Target, the VWFD domain of Caenorhabditis elegans vitellogenin-3: ATCKVGQSEVSTFDNVIYRAPLTTCYSLVAKDCSEQPRFAVLAKKINKNSEELLVKVVRREEEIVVKKSDDKFLVKVDEKKVNPTELEQYNIEILGDNLIVIRLPHGEVRFDGYTVKTNMPSVASQNQLCGLCGNNDGERDNEFMTADNYETEDVEEFHRSYLLKNEECE

Starting nanobody, numbered sequentially like the target: EVQLVESGGGLVQPGGSLRLSCAASGFTIEYYRMSWVRQAPGKGLEWIGRIFVEGMTKYNPSLKSLVTISRDNSKNTLYLQMNSLRAEDTATYYCARVYNNDDSDDDDDGKFDYWGQGTTVTVSS

Structure prediction before any mutation:
Amino acid sequence: ATCKVGQSEVSTFDNVIYRAPLTTCYSLVAKDCSEQPRFAVLAKKINKNSEELLVKVVRREEEIVVKKSDDKFLVKVDEKKVNPTELEQYNIEILGDNLIVIRLPHGEVRFDGYTVKTNMPSVASQNQLCGLCGNNDGERDNEFMTADNYETEDVEEFHRSYLLKNEECE
Amino acid sequence: EVQLVESGGGLVQPGGSLRLSCAASGFTIEYYRMSWVRQAPGKGLEWIGRIFVEGMTKYNPSLKSLVTISRDNSKNTLYLQMNSLRAEDTATYYCARVYNNDDSDDDDDGKFDYWGQGTTVTVSS
């Protein structure tokens, strides 16, 4: 199953499409919300006027931040820039000119600077995912479970619940 | 005004356990990366670990088996659980807020912009 998140639209793991404009505050795209989380994926706009995103992937051993800078991927792992020749040791790969792939424990994140795609095999997604991408349980009628763990029919409320707002973003 | 106040330090016997608290005010702890750092007498700072915005944690490999970082967002409080304490764990323990510099092209994202006053743990038989 694949979730797609762009600057204003989400297509969930269960193929529910809705509008969720990203801001310069991180939104939680997808997370392992089991009792022992193994990853989280977050995204934000680089600035208010940009279609380009900044993506953060948290794995147990490291925090990875990716954006495009001067038409090339800039990758930081634990706050330090990583040269392209060193990406392989972090299970990160640049494919062609415009796609970066970050491995997850049973899935991957694909990012082209504008759309973040989270790919999770159905077997690996044991109904404990949360975030804008939904829970990947094969059902469309429970996709809007908020971060406070209740269902809503209000997509704005759902979207807002995964926004990580602070005083340094908008 | 941002403030971080550590508490829970004191004298503990070797092999004992202790939980330190860091009460935050002036900001919402849930939305920031937070770290614990310690400084033994006459020594430099040693990073203990970090809790990320989404709640996952990362630890100094040398301390990983001895410590657990958690938080209670309803109390705006960060915790450090320490177990099997030894004399070399005697130190002043600080919580710190990690400066958010993800947008920068530079390497200096791991800086701390606010620190607590520290709480002292003494491990003595």

All structures and binding effects here are computed rather than measured, and may be mistaken.

## Step 1: V53W, R97Y, D103W

Binder V53 rests against target L164, R97 grazes target E167 and E168, and D103 has a salt bridge to target K44 and a backbone hydrogen bond to K67. What happens when all three become aromatic?

Result: The combination is predicted to be strongly deleterious, so the starting nanobody remains the parent sequence, on which new swaps are made. No reliable binding arrangement emerges, leaving no contacts to show which swap is responsible.

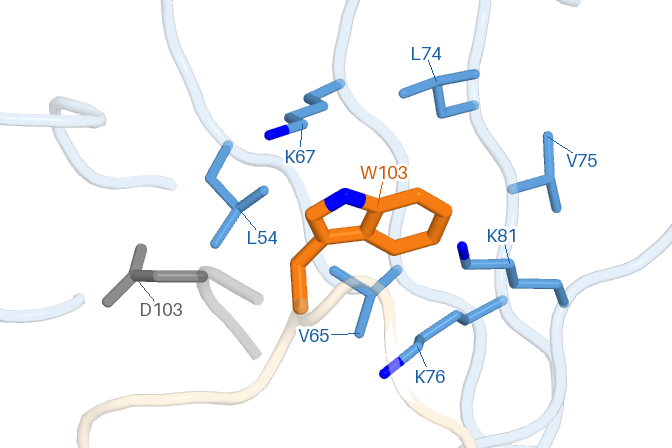
D103W near target L54, V65, K67 and L74, with the old side chain gray, the new one orange and target residues blue. In every panel, a dashed line is a polar contact in that particular model; the text follows the consensus of the predictions, so the two can differ.

## Step 2: Y31W, D102E, G110H

Binder Y31 touches target K165, and G110 brushes target E79. Binder D102 hydrogen-bonds to target Y26, pairs with K56 and contacts V65, near the like-charged E63. How do three larger side chains fare?

Result: They are predicted to be deleterious and are dropped. W31 spreads over target K165 to E167, and H110 hydrogen-bonds to target E79. However, E102 leaves target V65, and binder E54 leaves target A40 and V58. The lost nonpolar packing may outweigh the gains.

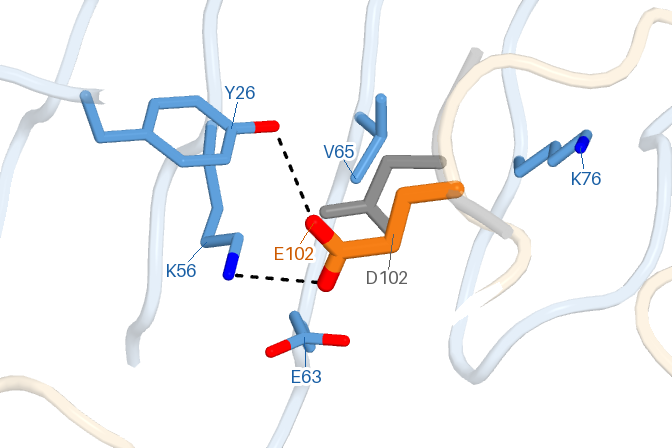
D102E among target Y26, K56, E63 and V65.

## Step 3: R33K, D109E

In CDR1, binder R33 forms salt bridges with target E63 and E79, close to the positive K56. In CDR3, D109 has no lasting contact. What do two charge-preserving swaps do?

Result: A strongly beneficial effect is predicted, and both enter the parent sequence. K33 keeps the salt bridges and also packs against target E63, while E109 reaches target K80. Better-fitting side-chain lengths may explain the gain, though neither swap is tested alone.

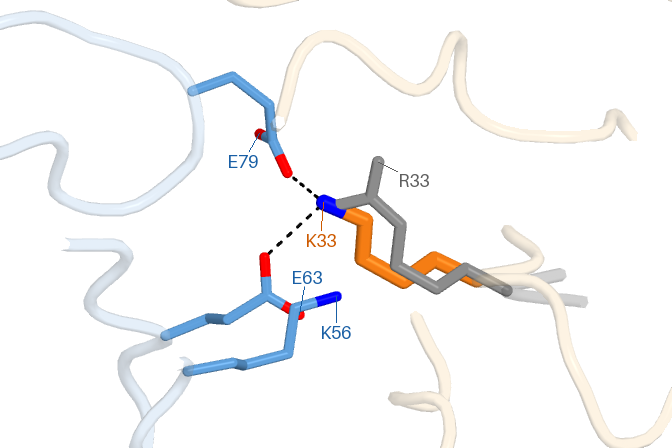
R33K beside target K56, E63 and E79.

## Step 4: F52K, D107I

Binder F52, in CDR2, lies against target V58, E62 and E63. Binder D107, in CDR3, contacts target K80 and hydrogen-bonds to the K81 backbone. What if the first becomes charged and the second nonpolar?

Result: The pair is discarded, as it is predicted to be strongly deleterious. The nanobody has no dependable modelled placement, so the contacts cannot explain the loss.

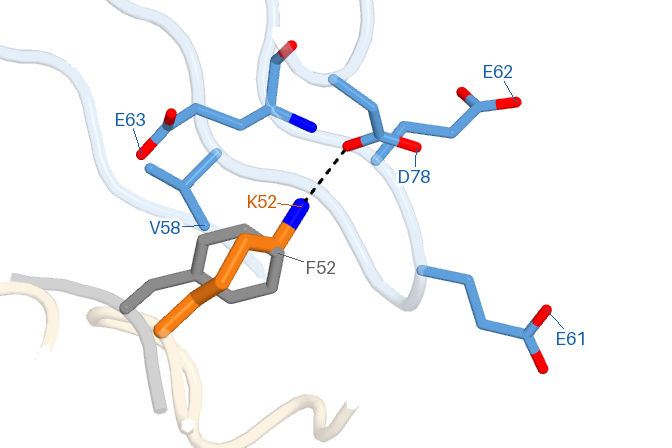
F52K near target V58, E61, E62 and E63.

## Step 5: M56F

Binder M56, in CDR2, covers target P37, R38, F39, A40 and V58. How does a ring compare with this flexible side chain?

Result: M56F is predicted to be slightly beneficial and is carried forward. F56 covers the same residues, and its rigid face may suit this largely nonpolar patch a little better. Nearby, salt bridges form from binder R50 to target D78 and from binder E54 to target K56.

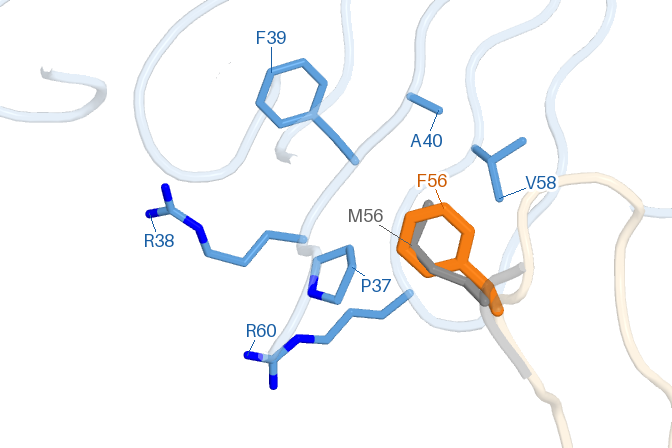
M56F with target P37, R38, F39, A40 and V58.

## Step 6: F52L, V98H, D103Y

Binder F52 contacts target V58, E61 and E63, V98 skims target E79, and D103 bonds with target K44 and K67. What follows from removing one ring and adding two?

Result: The net effect is predicted to be neutral, and the parent sequence stands. L52 retains target V58 and E63, and H98 hydrogen-bonds to target E79. Y103 exchanges its polar bonds for packing against target L54, V65, K67 and K76. Gains and losses may roughly cancel.

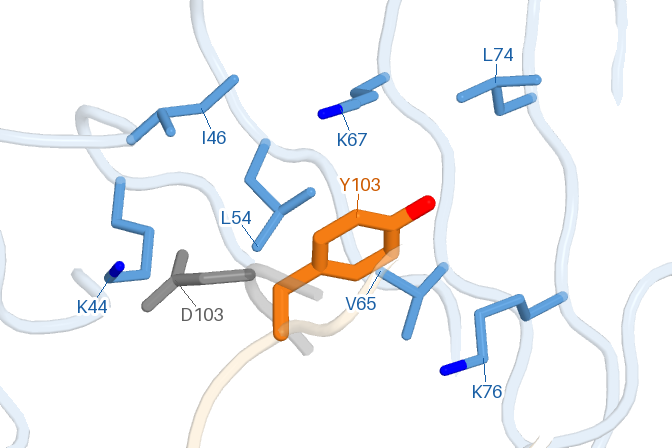
D103Y amid target K44, L54, V65, K67 and K76.

## Step 7: D102I, D103Y, E109Y

Binder D102 hydrogen-bonds to target Y26 and touches L54 and V65, while D103 pairs with target K44. Binder E109 meets target K80 and shares a backbone hydrogen bond with E79. What does replacing these CDR3 acids do?

Result: This step is predicted to be neutral and is not kept. I102 lies against target K44 and L54, Y103 hydrogen-bonds to target K44 and touches I46, and Y109 preserves the old contacts. New packing plausibly compensates for the lost charges.

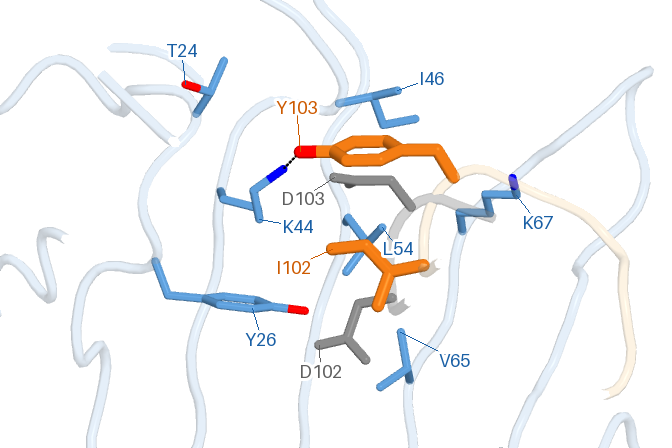
D102I and D103Y near target Y26, K44, I46 and L54.

## Step 8: N101E, D102Y, D103W

Binder N101 has a backbone hydrogen bond to target K76, while D102 bonds with target Y26 and D103 with target K44 and K67. How does an acid followed by two large rings perform here?

Result: The swaps are predicted to be neutral, leaving the parent sequence unchanged. Y102 reaches target Y26, K44, N166 and C169, and W103 covers the target strands around L54, V65 and L74. This surface seems to accept rings, but E101 loses contact and binder D105 loses its salt bridge to target K67, perhaps offsetting the packing.

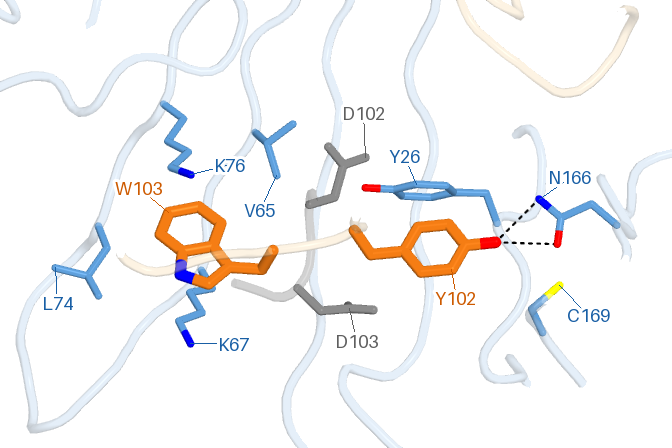
D102Y and D103W with target Y26, V65, L74, N166 and C169.

## Step 9: N100D

Binder N100, in CDR3, makes only glancing contact with target E168. What happens when its amide becomes an acid?

Result: N100D is predicted to be slightly deleterious and is dropped. D100 touches target E79 and sits near E63, so repulsion between negative charges is the likely cost.

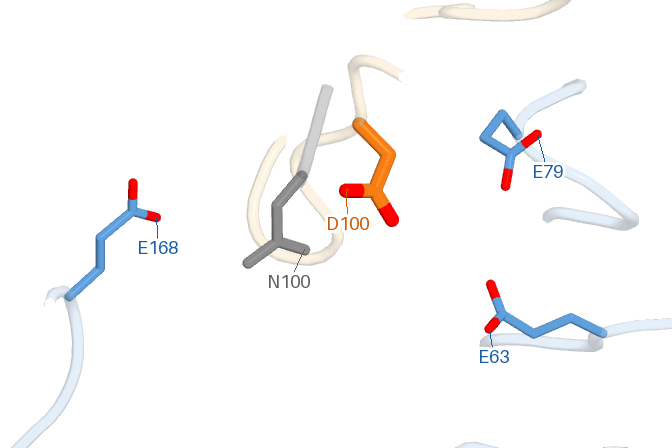
N100D near target E63, E79 and E168.

## Step 10: Y99K, D106E, D108S

Binder Y99 has no persistent partner. D106 and D108 make backbone hydrogen bonds to target K76 and E79, respectively. What is the effect of changing these side chains?

Result: A neutral outcome is predicted, and none is adopted. K99 stays out of contact and both hydrogen bonds survive, probably because backbone bonds depend little on the side chain.

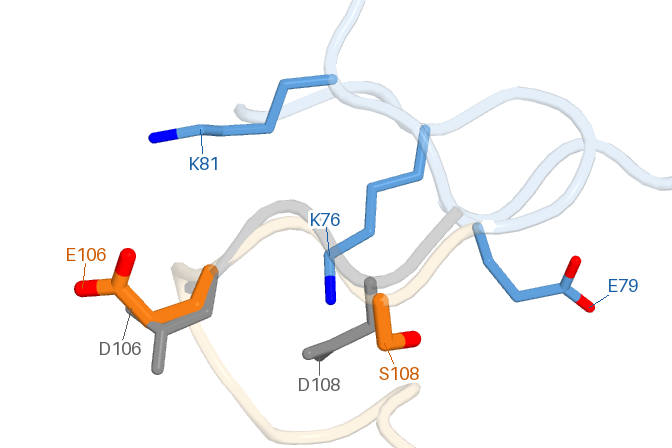
D108S and D106E alongside target K76, E79 and K81.

## Step 11: Y99K

Binder Y99 does not regularly touch the target. What does lysine do here on its own?

Result: Alone, it is predicted to be neutral, so the parent sequence keeps Y99. K99 only grazes target E79, suggesting that this position contributes little directly.

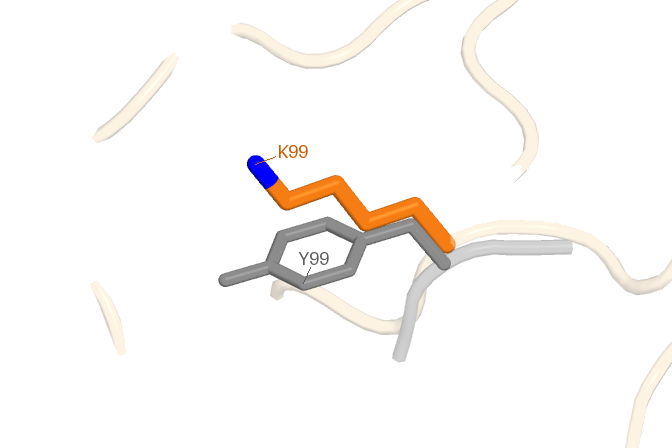
Y99K, with no target residue near enough to be drawn.

## Step 12: Y31L, D103Y, D106E

Binder Y31 rests on target L164, K165 and N166. D103 bonds with target K44 and K67, and D106 has its backbone hydrogen bond to target K76. How do these swaps work together?

Result: They are predicted to be slightly beneficial, and all three join the parent sequence. L31 retains target L164 and N166, and E106 keeps the backbone bond. Y103 settles against target K44, I46 and L54 and hydrogen-bonds to the K45 backbone, while binder D102 takes over the salt bridge to target K44. Adding packing while keeping that lysine paired may be the advantage, but no single swap can be credited.

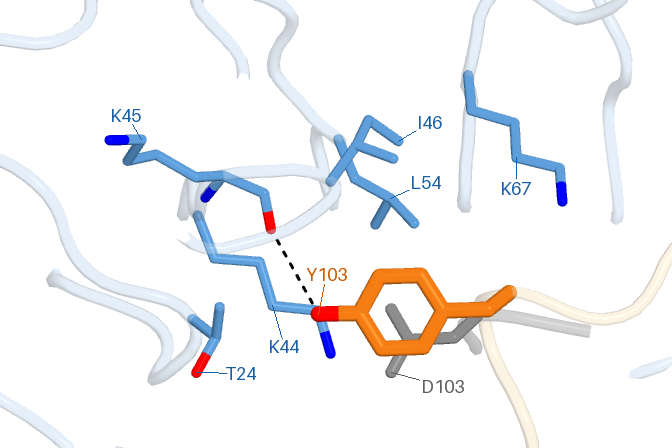
D103Y among target K44, K45, I46, L54 and K67.

## Step 13: N100D, D108T

Binder N100 now lightly touches target E63 and E79. D108 has a salt bridge to target K76 and a backbone hydrogen bond with E79. What if one acid is added and another removed?

Result: The pair is predicted to be neutral and is set aside. D100 lies near both target acids, and T108 keeps the backbone bond but loses the salt bridge. The contacts do not clearly explain why this costs so little.

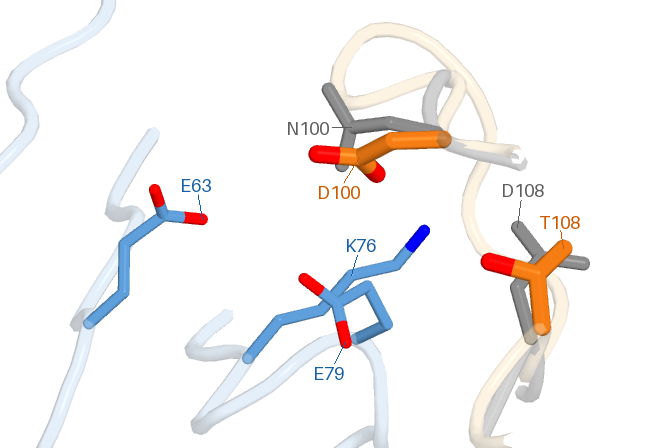
N100D and D108T with target E63, K76 and E79.

## Step 14: V53P, D108T

Binder V53, in CDR2, just reaches target L164, and D108 bonds with target K76 and E79. How does D108T fare alongside a proline?

Result: This pairing is predicted to be slightly deleterious and is not retained. P53 has no lasting contact, T108 loses the salt bridge to target K76, and binder D105 loses its bridge to target K67. Proline may disturb CDR2, although its effect is not isolated.

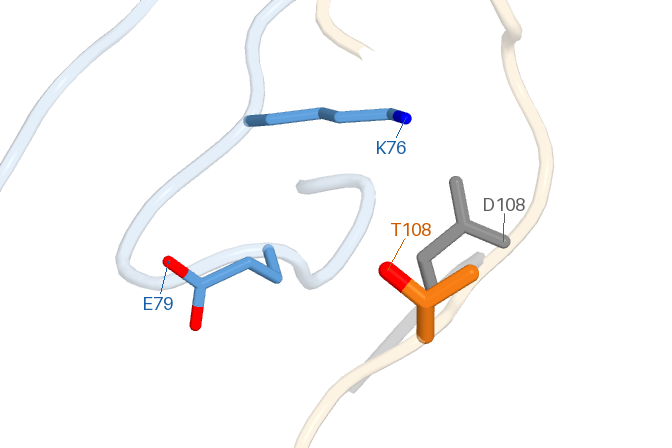
D108T beside target K76 and E79.

## Step 15: N100D, N101T, D108T

Binder N100 borders target E63 and E79, N101 has a backbone hydrogen bond to target K76, and D108 pairs with that lysine. What does adding N101T to the swaps of step 13 bring?

Result: The set is predicted to be neutral against the parent sequence, which stays. D100 again neighbors the target acids. T101 and T108 both preserve their backbone bonds, which may be why threonine is tolerated.

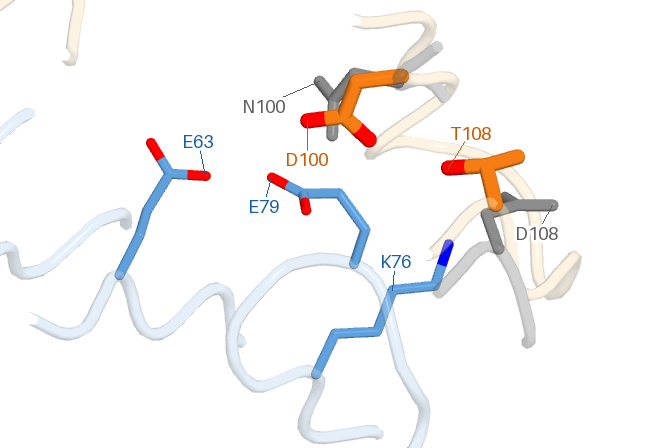
N100D and D108T near target E63, K76 and E79.

## Step 16: D102I, Y103A, D105P

Binder D102 bonds with target Y26 and K44, and Y103 covers target K44, I46 and L54. D105 pairs with target K67 and touches L74. What happens when this stretch turns aliphatic?

Result: The change is predicted to be strongly deleterious and is rejected. No trustworthy complex is modelled. Since D102I is tolerated alongside Y103 in step 7, losing the ring, constraining the loop with proline, or removing both salt bridges together may be responsible.

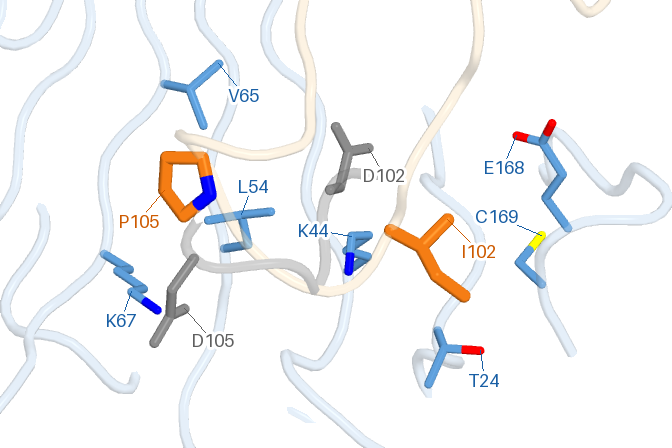
D102I and D105P near target K44, L54, V65 and K67, with the old binder laid onto the new pose.

## Step 17: E54W

Binder E54, in CDR2, lies over target A40, L42 and V58, with a backbone hydrogen bond to target K31 and a salt bridge to target K56, near the acidic E63. How does tryptophan suit this mixed site?

Result: E54W is predicted to be strongly deleterious, so glutamate stays. W54 touches target K31, L42 and V58 but makes neither polar bond, and binder L31 and Y32 lose contacts with target L164 and N166. The site probably needs those bonds, and the bulky ring may also displace CDR1.

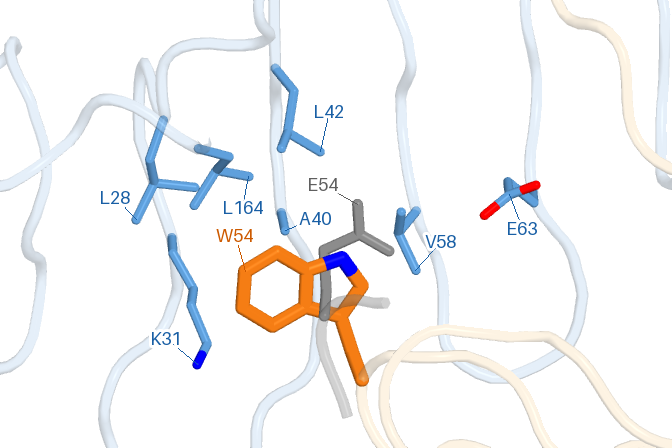
E54W among target K31, A40, L42 and V58.

## Step 18: F52E, V98N, S104W

Binder F52 leans on target E61 and E63, V98 brushes target E79, and S104 has a backbone hydrogen bond to target K76. What do an acid, an amide and a large ring do here?

Result: Together they are predicted to be strongly deleterious and are discarded. W104 packs broadly around target V65 and L74, and N98 remains marginal. E52 sits near target E63 and D78, while binder R50 and K64 lose salt bridges to target E79 and E61. Repulsion at E52 is a plausible cause, though it is not tested alone.

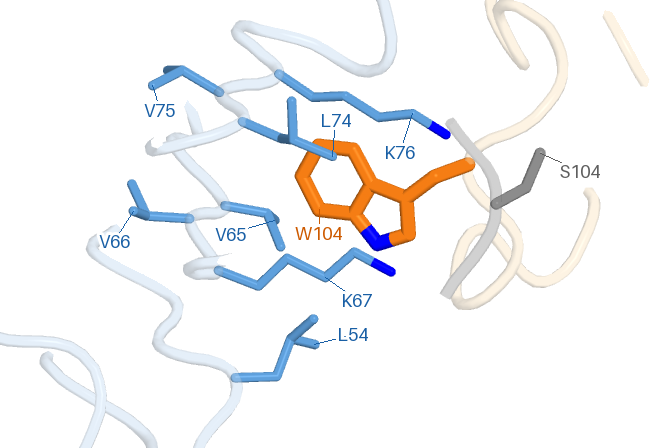
S104W against target L54, V65, K67, L74 and K76.

## What the predictions favor

The best design comes from step 12 and carries Y31L, R33K, M56F, D103Y, D106E and D109E. It is predicted to be far better than the start, with a confidently modelled interface.

Its sequence: EVQLVESGGGLVQPGGSLRLSCAASGFTIELYKMSWVRQAPGKGLEWIGRIFVEGFTKYNPSLKSLVTISRDNSKNTLYLQMNSLRAEDTATYYCARVYNNDYSDEDDEGKFDYWGQGTTVTVSS

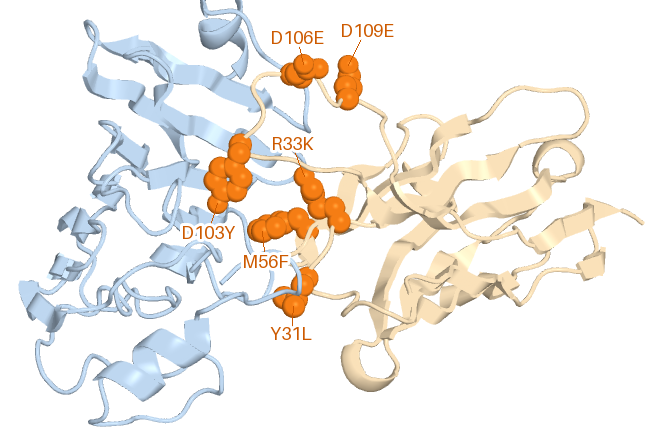
The whole final complex, with the target pale blue, the binder pale orange and side chains that differ from the start as orange spheres.

The predictions favor matching charge patch by patch. Positive binder residues K33, R50, K58 and K64 face the target's acidic E61, E63, D78 and E79. Binder acids E54, D102 and D105 pair with target K56, K44 and K67, respectively. The largest predicted gain keeps the charges and adjusts their reach, through K33 and E109 together.

For packing, they slightly favor phenylalanine at binder position 56, over target P37 to A40 and V58. Tyrosine at 103 appears useful in context, with binder D102 pairing with target K44. Position 52 seems to prefer a nonpolar side chain, since leucine appears in a neutral step and both charged replacements in strongly deleterious ones. Binder positions 101, 106 and 108 hold target K76 and E79 largely through backbone bonds and tolerate some variation.

The predictions argue against tryptophan in place of binder E54, and against stripping the acids and ring from positions 102, 103 and 105 together. An acid at 100, beside target E63 and E79, offers no predicted benefit. Extra aromatic contact is not favored when it comes at the expense of established salt bridges and hydrogen bonds.